Client: The target is "Chromosome 3, complete genome" from the Fusarium sambucinum species complex: MPTTSGTVSSFDGGNKITATFVVDGVQCTFNGSFDPPVGDFNSYDAKLDYSDIKQLTTQREFRGKVSSQNLIIDTNNGAKITSHSDKPISPVSQFSGRGSWEHS

The starting antibody Fv, numbered sequentially along each chain, is: VH: EVQLVESGGGLVQPGGSLRLSCAASGFTVSSYNMVWVRQAPGKGLEWVAFIAGSGPRTYYADTMKGRFTISRDNSKNTLYLQMNSLRAEDTAVYYCTRLDDKTLILDVWGQGTLVTVSS VL: DIQMTQSPSSLSASVGDRVTITCSASSSIKNVYWYQQKPGKSPKPWIYRTSNLASGVPSRFSGSGSGTDFTLTISSLQPEDFATYYCQHRTLLSRTFGQGTKVEIK

Backbone model:
């Protein structure tokens, strides 16, 4: 199962996510919205686990959970983002959302 | 000095097979994504095959899929392209090239090796 | 695959001219990569991520664009700039080159 390292940021009061990874020489950025908001944070040691590069395309729904500084995001098609935030994330323990992958 | 040197090109009949080699020096081939690009005489560049620096991931242009296999031997620091079921339209100069980690451009190119497919 | 169409296919220009080459994608993309190739030589990296000059590329070169339309511009053409220029896009699923634009001496 391929894995790569990158970054995750939550901003706009914890409403929005940007996650960035380099996959096989292509920068892949996931932009989306949390529901409910999770609080603002940055992570510079995020990991992306995927089984097929097609998982890293188009719009995806996601679900996840937060515990202190640990974040887990699972997209509806099997990709997983895990990260350790630079500060404690708000008391939200579970969330969902929707986002889109872009390649550059 | 970072360098790529292709070899193994030549004249082959349609339906034949040929294996191209690309020897790398000045860097470790398994640390980079590597690519084969070809150029038919008087024509433009055409992407052929990709191999990831880590793991077994490979990608091919549709017209080569099933006929060509990209591989590497890390102990010899060498990239390969196995070409089977060759056709006249495969006649080209074949370049191996390296995808740079930071800029993501194909930054190092070999001088190329000519493959001619003719009766 | 996303098709990349360069325009013009060839052009003739004089030293000192401003030259603009376009690269059009069949659907929206984020970035293009440009390569320079002289006859009998291997391609060279030229511009990465649309607008960033590769190492050793003179400042008279620039790149721009977004969406489907991208350009490479030479502000004042020099003798060493006569070459063929290729654009390329790259996503996880598509990695095609334009057909090239040949810049020749007038």
């Amino acid at each position: 199962m391929p894995t790569t390292s990158g970054t995750v940021s939550s901003f706009d009061g914890g409403n929005k996510i940007t996650a960035t990874f380099v996959v096989d020489g292509v920068q892949c950025t996931f932009n989306g919205s949390f529901d409910p908001p999770v609080g603002d944070f940055n992570s510079y040691d995020a990991k992306l686990d995927y089984s097929d590069i097609k998982q890293l395309t188009t719009q995806r729904e996601f679900r996840g959970k937060v515990s202190s500084q640990n974040l887990i995001i699972d997209t509806n098609n099997g990709a997983k983002i895990t990260s350790h935030s630079d500060k404690p994330i708000s008391p939200v323990s579970q969330f969902s959302g929707r986002g889109s992958w872009e390649h550059s | 000095e970072v360098q790529l040197v292709e070899s193994g090109g030549g004249l082959v009949q349609p339906g034949g097979s040929l294996r191209l080699s690309c020897a790398a020096s000045g860097f470790t081939v398994s640390s980079y994504n590597m690519v084969w690009v070809r150029q038919a005489p008087g024509k433009g560049l055409e992407w052929v095959a990709f191999i990831a620096g880590s793991g077994p991931r490979t990608y091919y242009a549709d017209t080569m899929k099933g006929r060509f296999t990209i591989s590497r031997d890390n102990s010899k620091n060498t990239l390969y392209l196995q070409m089977n079921s060759l056709r006249a339209e495969d006649t080209a100069v074949y370049y191996c090239t390296r995808l740079d980690d930071k800029t993501l451009i194909l930054d190092v190119w070999g001088q190329g090796t000519l493959v001619t497919v003719s009766s | 695959d996303i098709q990349m169409t360069q325009s013009p296919s060839s052009l003739s220009a004089s030293v000192g001219d401003r030259v603009t080459i376009t690269c059009s994608a069949s659907s929206s993309i984020k970035n293009v990569y440009w390569y320079q190739q002289k006859p009998g030589k291997s391609p060279k990296p030229w511009i990465y991520r649309t607008s960033n000059l590769a190492s050793g590329v003179p400042s008279r070169f620039s790149g721009s664009g977004s969406g489907t339309d991208f350009t490479l511009t030479i502000s004042s053409l020099q003798p060493e700039d006569f070459a063929t220029y290729y654009c390329q896009h790259r996503t996880l699923l598509s990695r095609t080159f334009g057909q090239g634009t040949k810049v020749e001496i007038k």

Consultant: All structures and effects of sequence changes here are computed predictions, not measurements.

Client: What does the first step, heavy L99G, do?

Consultant: Heavy Leu99, in CDR-H3, rests against target Gly25. The swap is predicted to be harmless but no gain, so the start remains our reference, the best design so far. Glycine loses that contact, while light Arg90 and Arg95 gain hydrogen bonds to the target backbone, which may compensate.

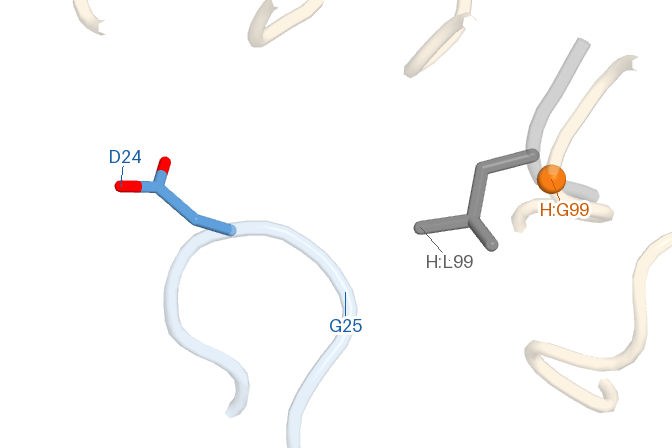
Heavy L99G near target Asp24 and Gly25, with the old side chain gray, the new one orange and the target's residues blue. Each close-up shows one of several predicted models, with close polar atoms joined by dashes; the description keeps to bonds found in a majority of the models.

Client: And heavy L104K?

Consultant: Heavy Leu104, also in CDR-H3, lies against target Gly25 too. Lysine comes out far behind in the prediction, so leucine stays. The antibody cannot be placed reliably, perhaps because a charge is costly to bury there.

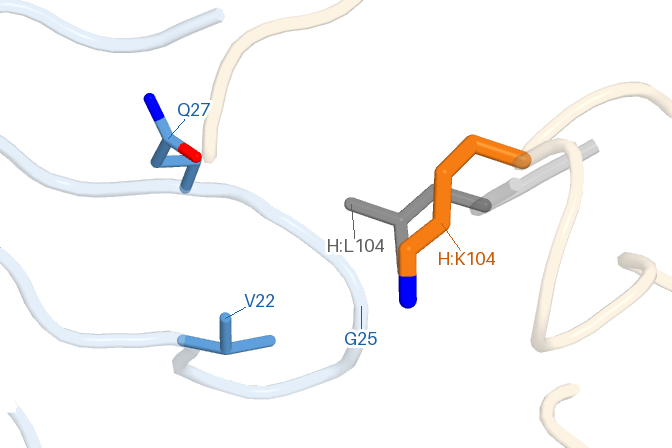
Heavy L104K beside target Val22, Gly25 and Gln27.

Client: What about heavy L99T?

Consultant: This again replaces a leucine touching target Gly25. The predicted effect is negative, and the reference stands. No dependable complex emerges. Since glycine is tolerated, threonine's branching or polarity is a likelier cause than lost bulk.

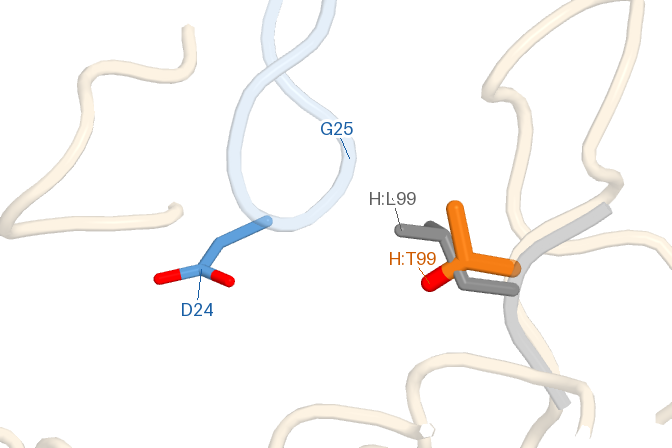
Heavy L99T near target Asp24 and Gly25.

Client: Suppose heavy L104N comes with light Y33R?

Consultant: Heavy Leu104 meets target Gly25, and light Tyr33, in CDR-L1, grazes target Ser104. The pair is predicted to be very harmful and is dropped. The binding arrangement becomes uncertain. Losing nonpolar surface may matter, but neither swap can be blamed alone.

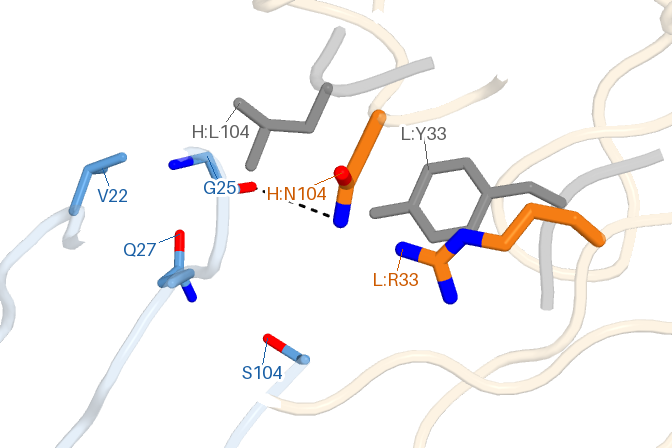
Heavy L104N and light Y33R with target Val22, Gly25, Gln27 and Ser104.

Client: How does light L92I fare?

Consultant: Light Leu92, in CDR-L3, nestles among target Val23, Val26, Cys28, Ile53, Leu56 and His103, with a backbone hydrogen bond to the last. Isoleucine comes out about level in the prediction, so leucine stays. It keeps those contacts except target Leu56, suggesting that this greasy patch accepts another hydrophobic shape.

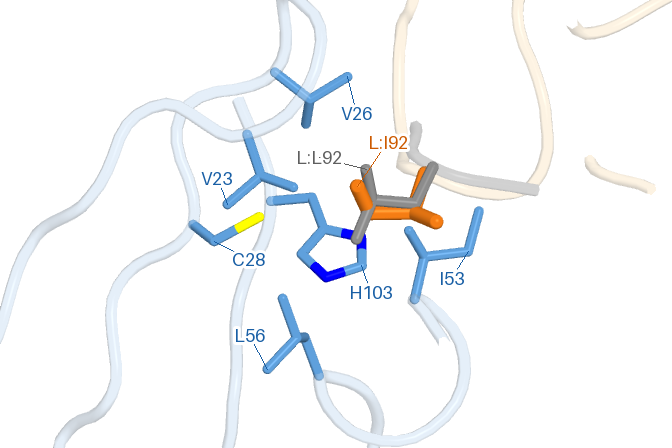
Light L92I among target Val23, Val26, Cys28, Ile53, Leu56 and His103.

Client: And next door, light T91E?

Consultant: Light Thr91 leans on target His103. Glutamate is predicted to be harmful and is not kept. There is no trustworthy structure to inspect, but a longer, charged side chain may fit poorly beside the hydrophobic patch.

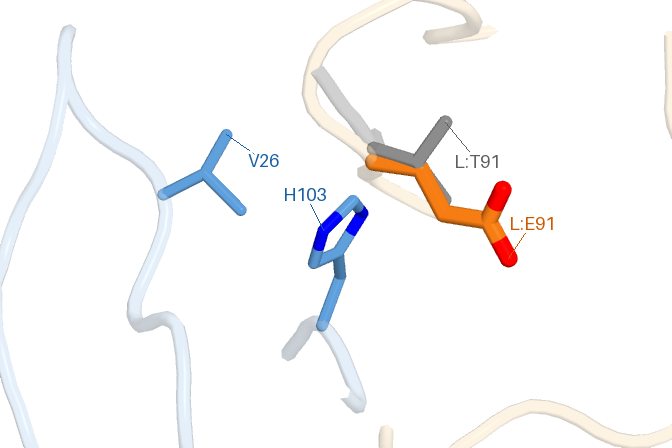
Light T91E near target Val26 and His103.

Client: What happens with light R90K?

Consultant: Light Arg90, in CDR-L3, only brushes target Gly25 and Val26. Lysine comes out ahead in the prediction and enters the reference. It hydrogen-bonds to the backbone of target Gly25 and touches target Ser104. Light Asn31 and Tyr33 also engage that serine, and light Arg95 bonds to the backbone of target Asp24. The slimmer cation may let the loops settle closer.

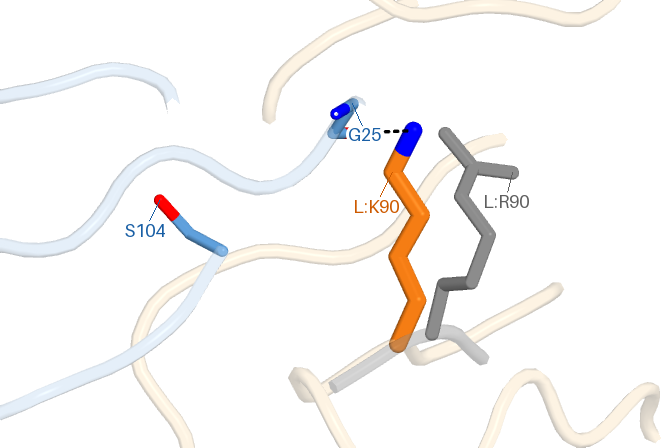
Light R90K with target Gly25 and Ser104.

Client: From there, heavy L99K?

Consultant: Heavy Leu99 still touches target Gly25. The predicted effect is strongly negative, so leucine remains. Lysine keeps the contact, but light Asn31 loses its hydrogen bond to target Ser104. Taken with glycine and threonine, this suggests that the site tolerates a gap better than a polar side chain.

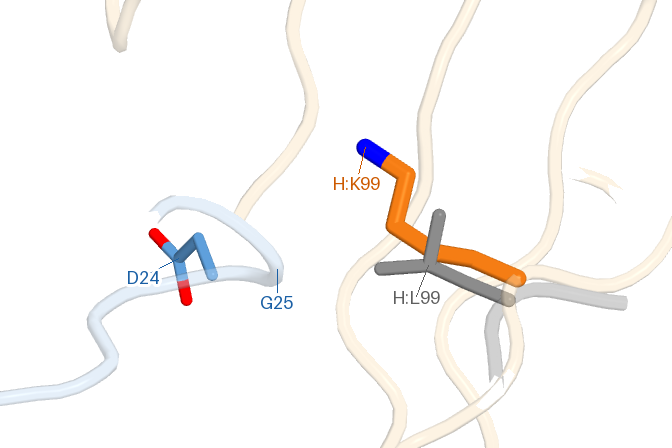
Heavy L99K near target Asp24 and Gly25.

Client: What does light R49L do?

Consultant: Light Arg49, in CDR-L2, skims target Gln27. Leucine is predicted to be helpful and is carried forward. It only just reaches target Gln27 and Ser104, so the contacts do not explain the gain.

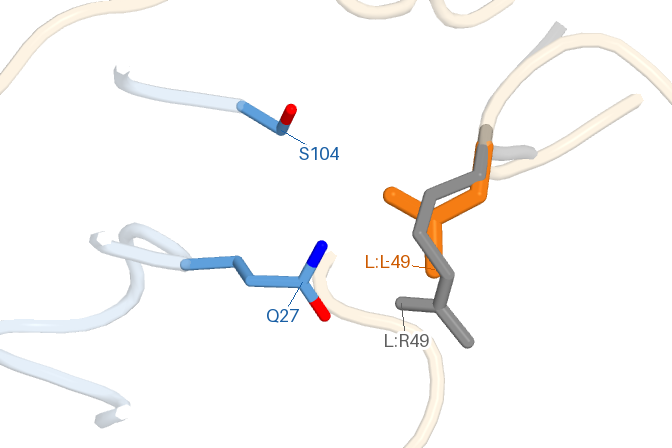
Light R49L beside target Gln27 and Ser104.

Client: And light L92F?

Consultant: Light Leu92 still occupies the patch around target Val23, Val26 and Cys28. The predicted effect is about neutral, leaving the reference unchanged. Like isoleucine, phenylalanine covers the patch without target Leu56, and it also loses the backbone bond to target His103. Hydrophobic character seems to matter more than exact shape.

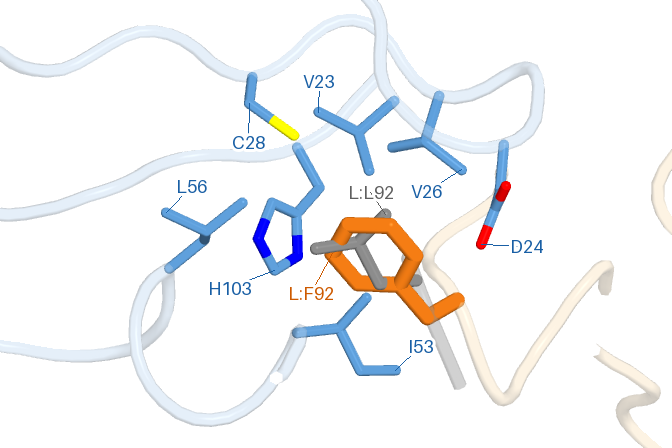
Light L92F among target Val23, Val26, Cys28, Ile53, Leu56 and His103.

Client: How about heavy A52N?

Consultant: Heavy Ala52, in CDR-H2, has only glancing contact with target Asp24. Asparagine is predicted to be harmless, with no advantage, and is not adopted. It stays just as peripheral, which may be why little changes, although heavy Arg57 gains a hydrogen bond to target Tyr50.

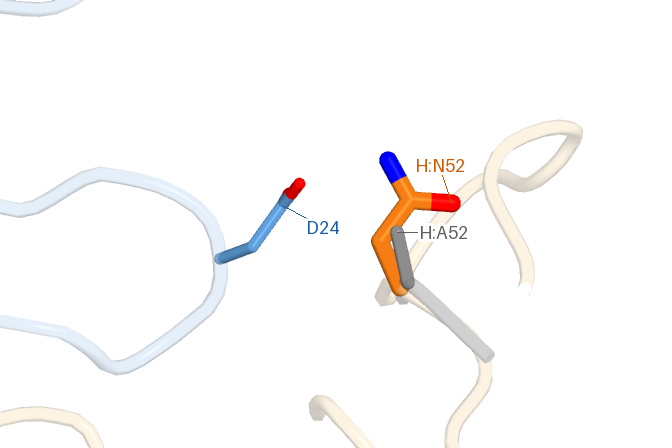
Heavy A52N near target Asp24.

Client: What of a step combining heavy F50V and light L93F?

Consultant: Heavy Phe50, in CDR-H2, presses on target Asp24, and light Leu93, in CDR-L3, on target Ile53. Together the swaps come out ahead in the prediction, and both join the reference. Light Phe93 keeps its partner. Heavy Val50 has no stable contact, but heavy Asn33 and Ala52 now meet target Asp24, and heavy Arg57 bonds to target Tyr50. Redistributing bulk may improve the fit, though the credit cannot be divided.

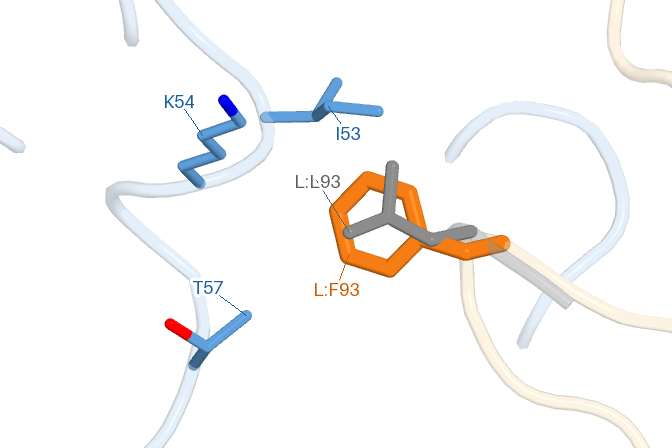
Light L93F with target Ile53, Lys54 and Thr57.

Client: And heavy R57F with light T91L?

Consultant: Heavy Arg57, in CDR-H2, forms a salt bridge with target Asp24, bonds to target Tyr50 and touches target Ile53. Light Thr91 meets target His103. The predicted effect is strongly negative, so neither swap is kept. No reliable placement results. Phenylalanine cannot replace arginine's polar bonds, a plausible cause, but the light swap may contribute.

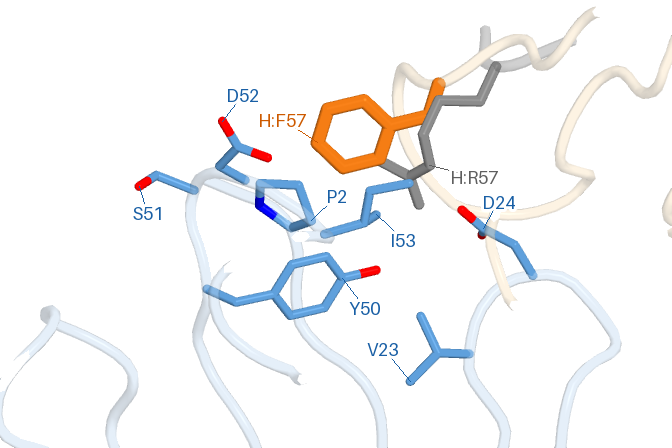
Heavy R57F near target Pro2, Asp24, Tyr50 and Ile53.

Client: What about heavy V50F plus light K90Y?

Consultant: Heavy Val50 has no lasting partner on the target, while light Lys90 engages target Gly25 and Ser104. This pair falls far behind in the prediction, and the reference holds. The complex is too uncertain to read. Losing lysine's backbone bond could matter, as could crowding from the added rings.

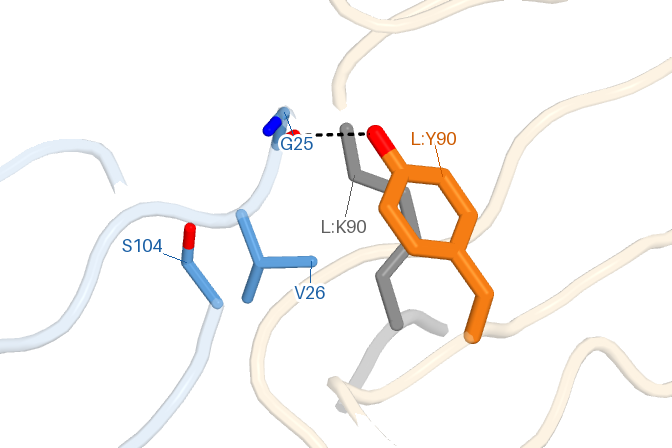
Light K90Y beside target Gly25, Val26 and Ser104.

Client: How do light Y33F and light R95F fare together?

Consultant: Light Tyr33 lies against target Ser104, and light Arg95, in CDR-L3, bonds to the backbone of target Asp24. The combination is predicted to be very harmful and is set aside. Light Phe33 keeps its contact, but light Phe95 trades the hydrogen bond for contact with target Val26, and heavy Arg57 loses target Tyr50 and Ile53. The lost polar bonds may be responsible, though neither swap is isolated.

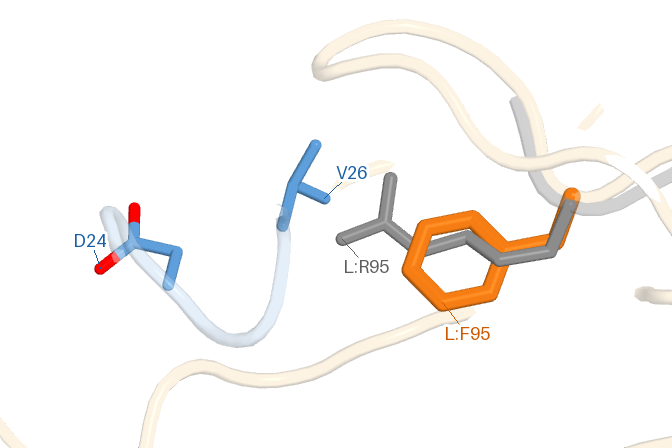
Light R95F with target Asp24 and Val26.

Client: And light K90T?

Consultant: Light Lys90 bonds to the backbone of target Gly25 and touches target Ser104. Threonine comes out far behind in the prediction, so lysine stays. Threonine bonds to the backbone of target Ser104 instead, suggesting that lysine's reach and charge matter more than simply having a hydrogen bond.

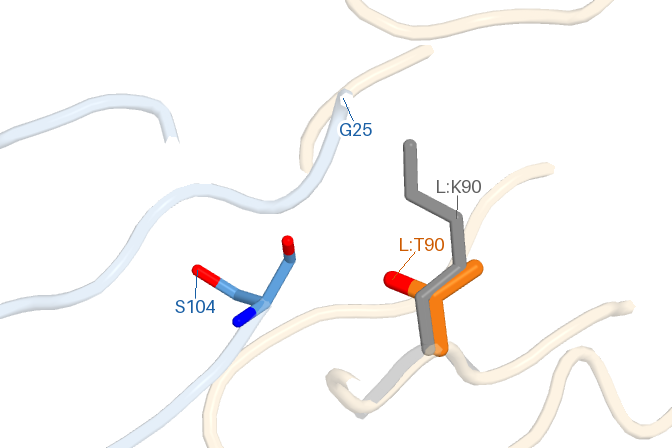
Light K90T with target Gly25 and Ser104.

Client: Which design is best overall?

Consultant: The one carrying heavy F50V and light R49L, R90K and L93F, which comes out far ahead of the start in the prediction and has a confidently modelled interface: VH: EVQLVESGGGLVQPGGSLRLSCAASGFTVSSYNMVWVRQAPGKGLEWVAVIAGSGPRTYYADTMKGRFTISRDNSKNTLYLQMNSLRAEDTAVYYCTRLDDKTLILDVWGQGTLVTVSS VL: DIQMTQSPSSLSASVGDRVTITCSASSSIKNVYWYQQKPGKSPKPWIYLTSNLASGVPSRFSGSGSGTDFTLTISSLQPEDFATYYCQHKTLFSRTFGQGTKVEIK

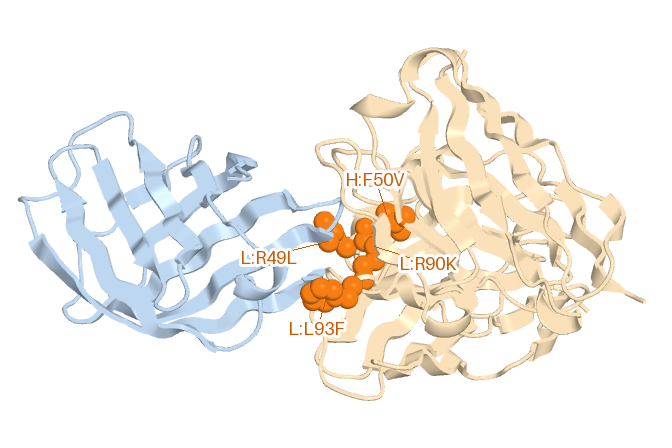
The whole final complex, with the target pale blue, the binder pale orange and side chains that differ from the start as orange spheres.

Client: So what does this target want from a binder?

Consultant: The predictions favor hydrogen-bond donors around the target's Asp24–Gly25 loop. Heavy Arg57 supplies a salt bridge to the aspartate and heavy Tyr59 a hydrogen bond, while light Lys90 and Arg95 reach the loop's backbone. At light 90, lysine does better than arginine or threonine.

They also favor a hydrophobic side chain at light 92 against target Val23, Val26 and Cys28, with leucine, isoleucine and phenylalanine about equal. Leucines suit heavy 99 and 104 over target Gly25, though glycine is tolerated at heavy 99. Light Phe93 against target Ile53 is favored together with heavy Val50, as is leucine over arginine at light 49. Light Lys30, Asn31, Tyr33 and Thr91 hold the target's end, Glu102 to Ser104.

The predictions argue against lysine at heavy 99 or 104, threonine at heavy 99 and glutamate at light 91. Aromatic replacements for heavy Arg57, light Lys90 or light Arg95 also look unfavorable, though that evidence comes only from paired swaps.